The target is a bacterial peptidase M15C domain-containing protein.

Target sequence: MTMFSKSHITPSVFDRIKGLSFKDNCTVPLDTLMYLTVPHYNFDNKTEAGEIIVNTAIADAVLDIFKELFEKRYPIEHIRLIDEYMADDDMSMEANNSSAFNFRTIAGTDRLSRHATGLAIDINPLYNPYVMGNVVQPQSGRPYVDRSLDFPHKITHDDDCFKAFSRHGFSWGGDWGDRKDYQHFEIAI

Starting minibinder: RDDDDDDRARAIIERVLAKFDAREDRLSEEQARRFLRALREIFRRLAALRRARRAGGAGGRRRRRQ

Every structure and binding effect described here comes from computer prediction, not from measurement.

## Position 64

Rank Arg64 to Leu against the incumbent, the best design so far: which binds more strongly? The incumbent, here the starting binder, is predicted to. Neither side chain, in the binder's tail, keeps hold of the target. Elsewhere, binder Arg34 loses its salt bridge to target Glu51 while some packing is gained, but the contacts offer no clear explanation.

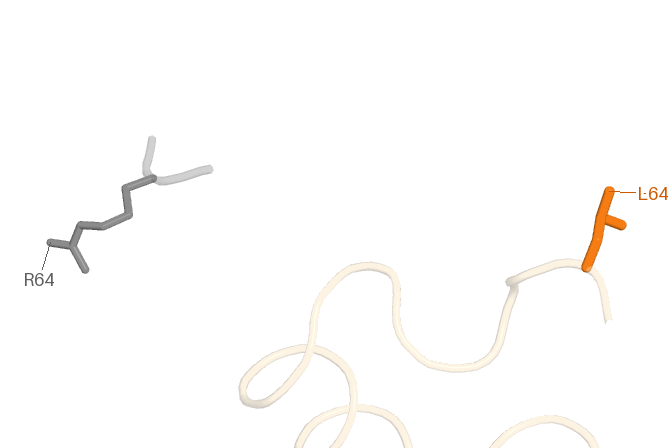
Arg64 to Leu, with no target residue nearby; close-ups show old side chains in gray, new ones in orange and target residues in blue. In every panel, a dashed line is a polar contact in that particular model; the description keeps to bonds found in a majority of the models.

## Positions 20 and 31

Is swapping Phe20 to Ile and Gln31 to Trp deleterious? Yes, severely so in the prediction. In the incumbent, Phe20 on helix 1 rests against target Met86, and Gln31 on helix 2 against target Arg16. The variant cannot be placed reliably, so neither lost aromatic packing nor added bulk can be singled out.

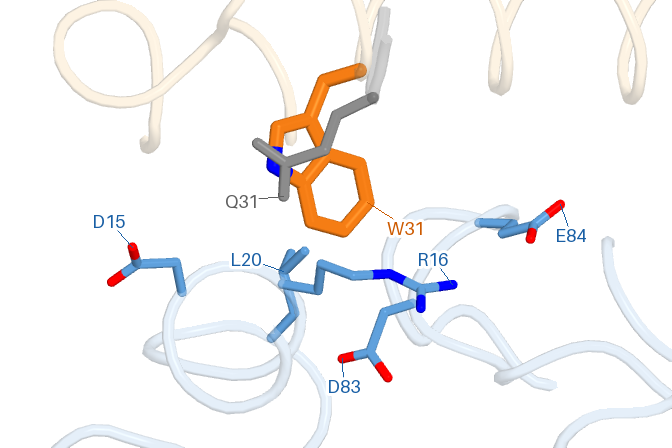
Gln31 to Trp, with target Asp15, Arg16, Leu20, Asp83 and Glu84.

## Positions 5 and 41

Does Asp5 to Gln with Glu41 to Ser improve binding? No, it is a predicted regression. Position 5, on helix 1, only grazes the target either way. On helix 2, Glu41 forms a salt bridge with target Arg80, whereas the short, neutral serine just brushes target His78 and Ala95. The missing charge pair is a plausible cause, though the swaps come together.

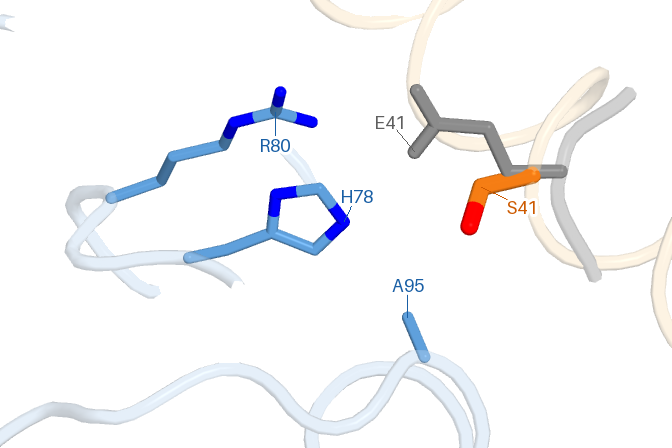
Glu41 to Ser, with target His78, Arg80 and Ala95.

## Positions 15 and 41

Do Arg15 to Tyr and Glu41 to Ile undermine what the incumbent does well? Yes, modelled binding falls sharply. Arg15, on helix 1, pairs with target Asp88 and Asp90, and Glu41 with target Arg80. Removing charge partners from both helices may be why the variant finds no dependable binding position.

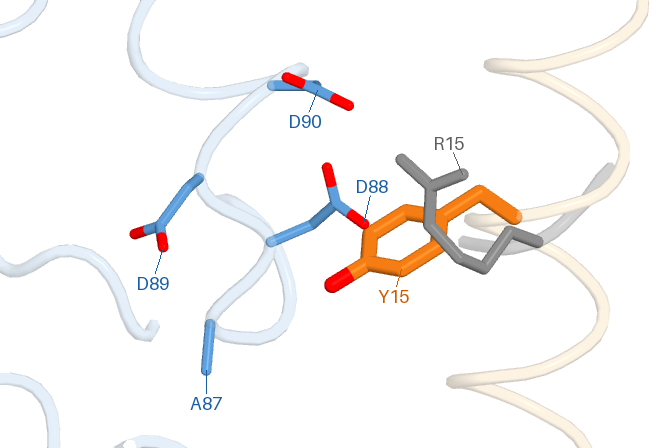
Arg15 to Tyr, overlaid on the incumbent's pose, with target Asp88, Asp89 and Asp90.

## Position 25

Which binds more strongly, the Asp25 to Val variant or the incumbent? The incumbent, by a wide predicted margin. Asp25, at the end of helix 1, makes a salt bridge with target Lys18; valine makes no lasting contact. The binder shifts, and helix 1 loses packing against target Asp88, Asp90 and Gln139, suggesting that the charge pair helps seat it.

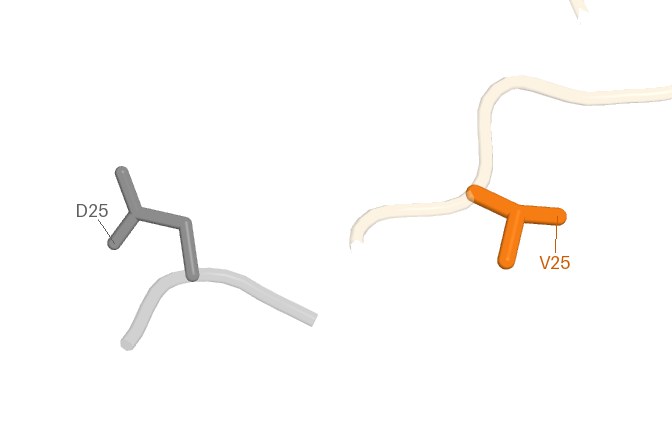
Asp25 to Val, with the old binder overlaid on the new pose and no target residue nearby.

## Positions 39 and 49

Are Leu39 to Phe and Leu49 to Gln deleterious together? No, they are predicted to be neutral, and the incumbent stays. Both lie on helix 2. Phenylalanine loosens the packing that Leu39 has with target Met91, while glutamine turns a glancing contact with target Ser140 into a hydrogen bond. Loss and gain may cancel.

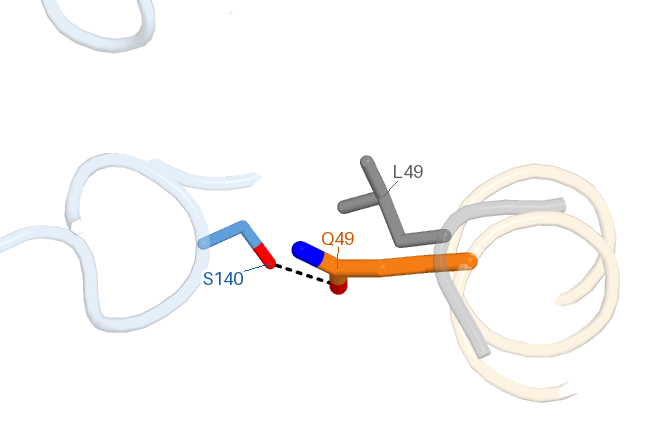
Leu49 to Gln, with target Ser140.

## Position 41

Does Glu41 to Arg represent an improvement? No, computed binding weakens. Arginine lies against target His78 and Arg80 and hydrogen-bonds to target Tyr85, but it replaces the salt bridge to Arg80 with like charges side by side. Binder Arg37 also loses its bridge to target Glu84. As with serine and isoleucine, the missing acid seems to matter.

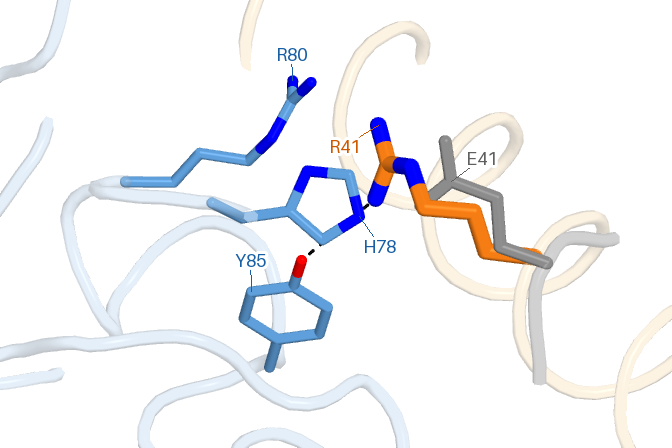
Glu41 to Arg, with target His78, Arg80 and Tyr85.

## Positions 19 and 34

Do Lys19 to Met and Arg34 to Tyr undermine the incumbent's strengths? Yes, heavily, according to the prediction. Lys19, on helix 1, lies along target Met86 and pairs with target Asp88. Arg34, on helix 2, bridges target Glu51 and Glu84, despite sitting near target Arg16. Neutral replacements cannot form these salt bridges, which may explain why no trustworthy complex emerges.

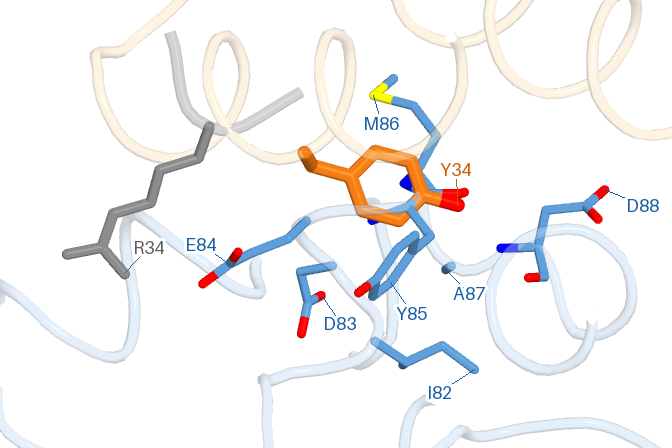
Arg34 to Tyr, overlaid on the incumbent's pose, with target residues Ile82 through Asp88.

## Positions 35 and 45

How does Phe35 to Trp with Arg45 to Ser rank against the incumbent? They look equivalent in the prediction, so the incumbent stays. On helix 2, tryptophan keeps Phe35's contact with target Met86 but trades Met91 for Glu84. Serine gives up Arg45's salt bridge to target Glu77 and its hydrogen bond to the target's Glu94 backbone. The binder shifts, and new contacts, including a hydrogen bond from binder Glu41 to target Tyr85, may compensate.

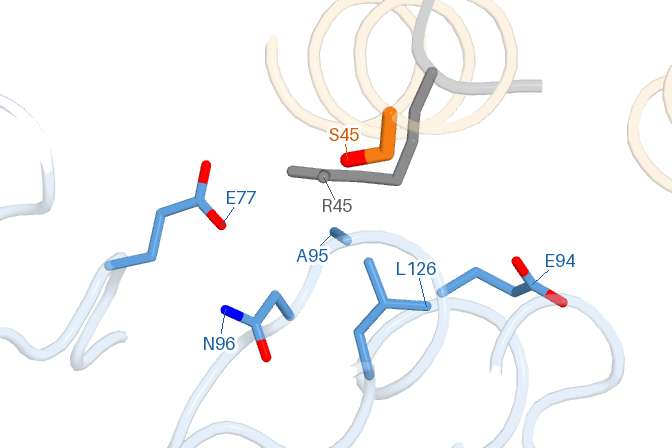
Arg45 to Ser, with target Glu77, Glu94 and Leu126.

## Positions 25 and 27

Is Asp25 to Glu with Leu27 to Phe deleterious? Yes, it is predicted to be. Glutamate preserves the salt bridge to target Lys18, and phenylalanine, in the loop between the helices, meets target Met86 more fully than leucine does. Binder Ile12 slips off target Asp90, but otherwise the contacts leave the decline unexplained.

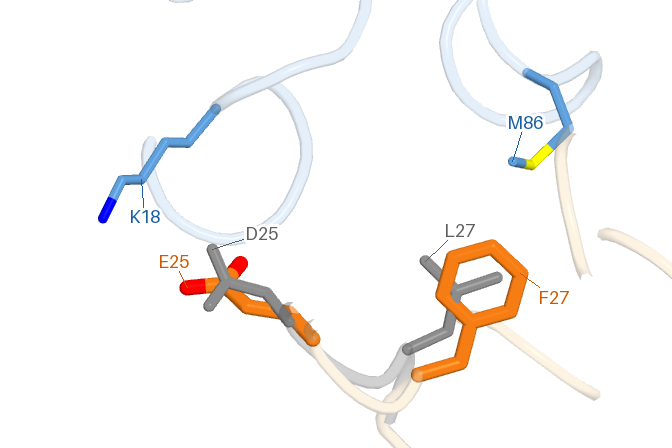
Asp25 to Glu and Leu27 to Phe, with target Lys18 and Met86.

## Position 23

Does Arg23 to Gly improve binding? No, it is a large predicted regression. Arg23, late in helix 1, lays its long side chain against target Leu20 and Met86. Glycine offers no such surface and may also loosen the helix. Neighbors gain some packing, but binder Arg34 loses its bridge to target Glu51.

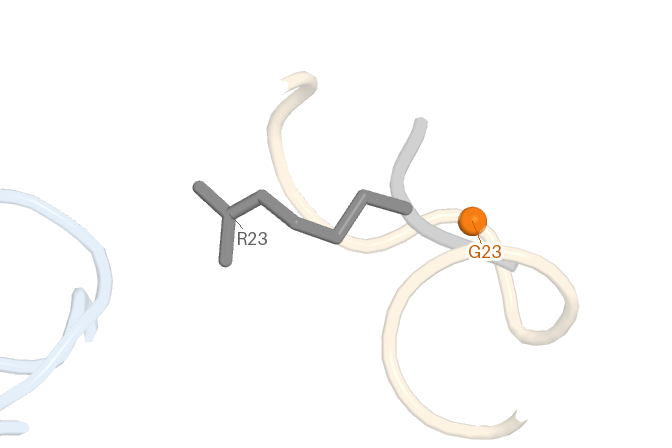
Arg23 to Gly, with the old binder overlaid on the new pose and no target residue nearby.

## Positions 8 and 64

Do Arg8 to Tyr and Arg64 to Leu undermine the incumbent? No, they are predicted to build on it, and this variant becomes the incumbent. Arg8, on helix 1, rests on target Gln139. Tyrosine keeps that contact and adds packing and a hydrogen bond with target Glu94, though helix 2 sheds some packing. Leu64 still makes no lasting contact and was unfavorable alone, so tyrosine is the likelier source of the gain.

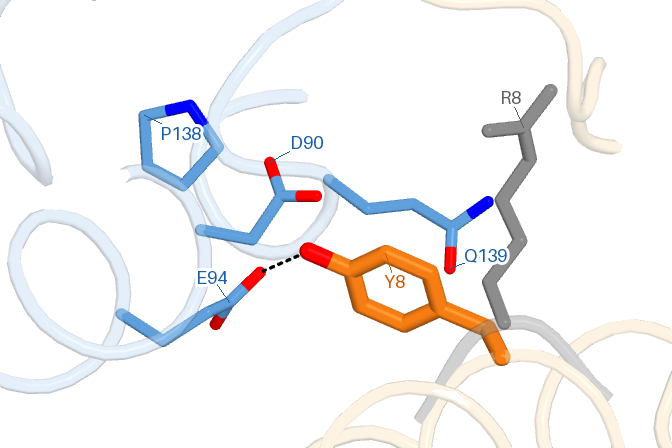
Arg8 to Tyr, with target Asp90, Glu94, Pro138 and Gln139.

## Position 12

Rank Ile12 to Leu against the incumbent: which binds more strongly? The variant appears stronger in the model and takes over. In the incumbent, this helix 1 isoleucine touches target Asp90 and Met91; leucine reaches Glu94 too. Branching farther from the backbone may fit this surface better, and it generally suits a helix. Binder Asp5 gains a hydrogen bond to target Gln139 and binder Phe35 regains target Met91, while some packing on target Met86 is lost.

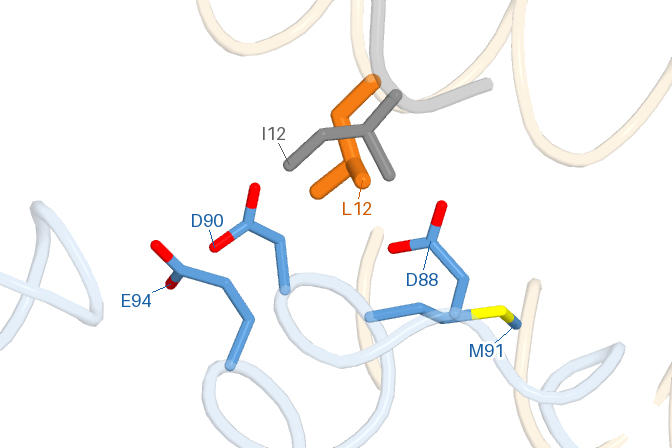
Ile12 to Leu, with target Asp88, Asp90, Met91 and Glu94.

## Positions 46 and 62

Is Leu46 to Phe with Arg62 to Thr deleterious? No, it is predicted to be advantageous, and both swaps carry forward. Leu46, on helix 2, only skims target Glu94 and Ser140, whereas the broader phenylalanine ring settles against Glu94. Position 62, in the tail, has no stable contact either way. The ring is the more visible explanation, but neither swap is tested alone.

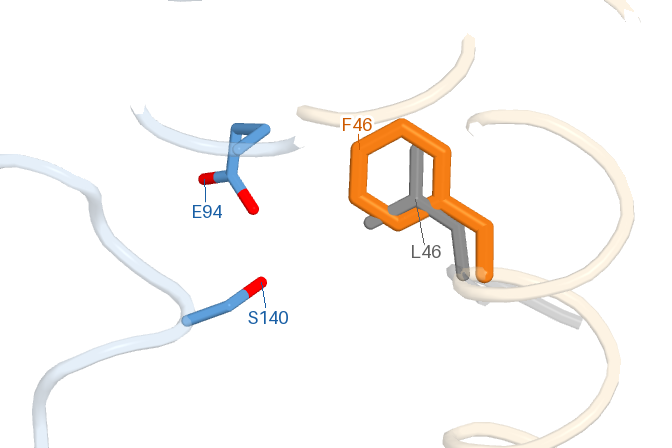
Leu46 to Phe, with target Glu94 and Ser140.

## Positions 20 and 42

Does Phe20 to Arg with Ile42 to Val represent an improvement? No, predicted binding is neither better nor worse, and the incumbent stays. Arginine still lies against target Met86, presumably through its long carbon chain. On helix 2, the smaller valine retains target Met91 and Ala95 but no longer reaches Glu94. Renewed packing of binder Val16 and Arg23 on target Met86 may offset that.

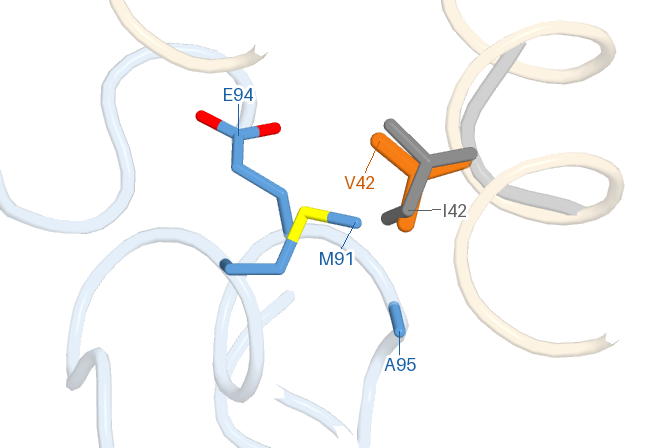
Ile42 to Val, with target Met91, Glu94 and Ala95.

## Positions 35 and 46

Do Phe35 to Asn and Phe46 to Met undermine the incumbent? Yes, predicted binding drops. Asparagine keeps target Met86 and hydrogen-bonds to the target backbone at Asp83 and Glu84, but loses Met91. Methionine only grazes target Glu94, where Phe46 sits snugly. The new polar contacts apparently fail to repay the loss of the rings, though the blame cannot be divided.

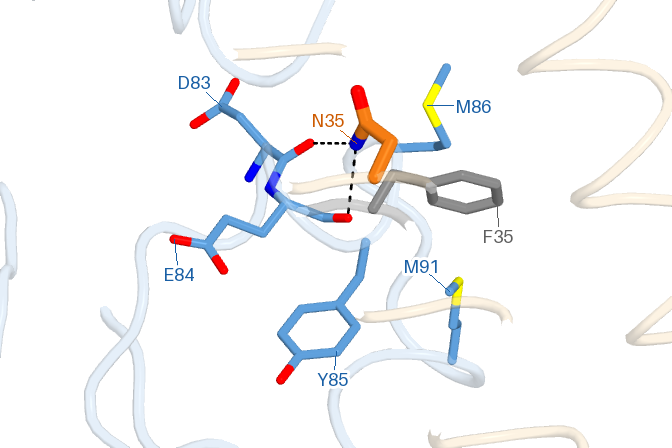
Phe35 to Asn, with target Asp83, Glu84, Tyr85, Met86 and Met91.

## Positions 31 and 65

Which binds more strongly, the incumbent or the variant with Gln31 to Ser and Arg65 to Leu? Neither; the predictions look equivalent, and the incumbent stays. Serine loses Gln31's hydrogen bond to the target's Asp15 backbone and most of its contact with target Arg16. Tail position 65 has no persistent contact with either side chain. The glutamine's contacts therefore seem dispensable here.

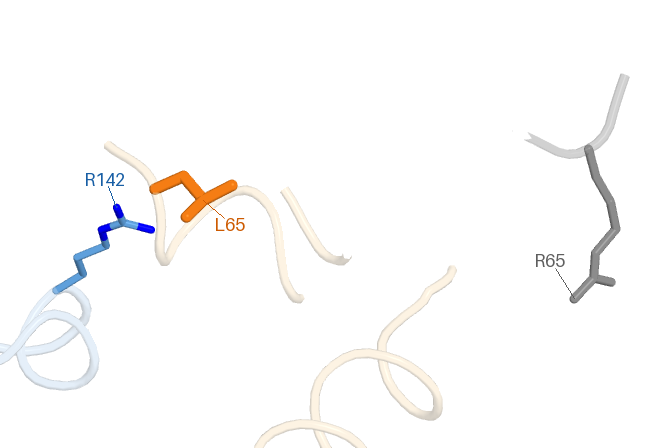
Arg65 to Leu, with the old binder overlaid on the new pose, and target Arg142.

## What this target wants

The best design carries Arg8 to Tyr, Ile12 to Leu, Leu46 to Phe, Arg62 to Thr and Arg64 to Leu. It is predicted to bind far better than the start, with a confidently modelled interface.

Final sequence: RDDDDDDYARALIERVLAKFDAREDRLSEEQARRFLRALREIFRRFAALRRARRAGGAGGRTRLRQ

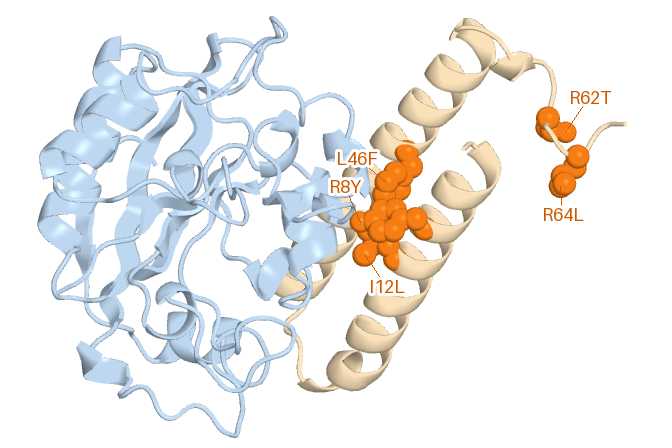
The final complex, with the target in pale blue, the binder in pale orange and the changed side chains as orange spheres.

The predictions favor a nonpolar core over target Met86 and Met91, supplied by binder Leu12, Val16, Phe20, Phe35, Leu39 and Ile42. Each gain also adds packing around target Glu94: from leucine at binder position 12, and from aromatic rings at 8 and 46, each introduced alongside a tail swap.

Around this core, the predictions favor complementary charges. Binder Arg15 and Lys19 meet the acidic patch at target Asp88 and Asp90, binder Arg34 and Arg37 meet target Glu84, and binder Glu41 meets target Arg80. A long side chain at binder position 23 also appears important, as does an acid at 25, although its bridge to target Lys18 is not among the final contacts.

The changes to avoid, on these predictions, are a positive charge at binder position 41, glycine at 23, valine at 25, and stripping charges from both helices together. Binder positions 20, 31, 42 and 45 accept some swaps, though that evidence comes only from paired changes.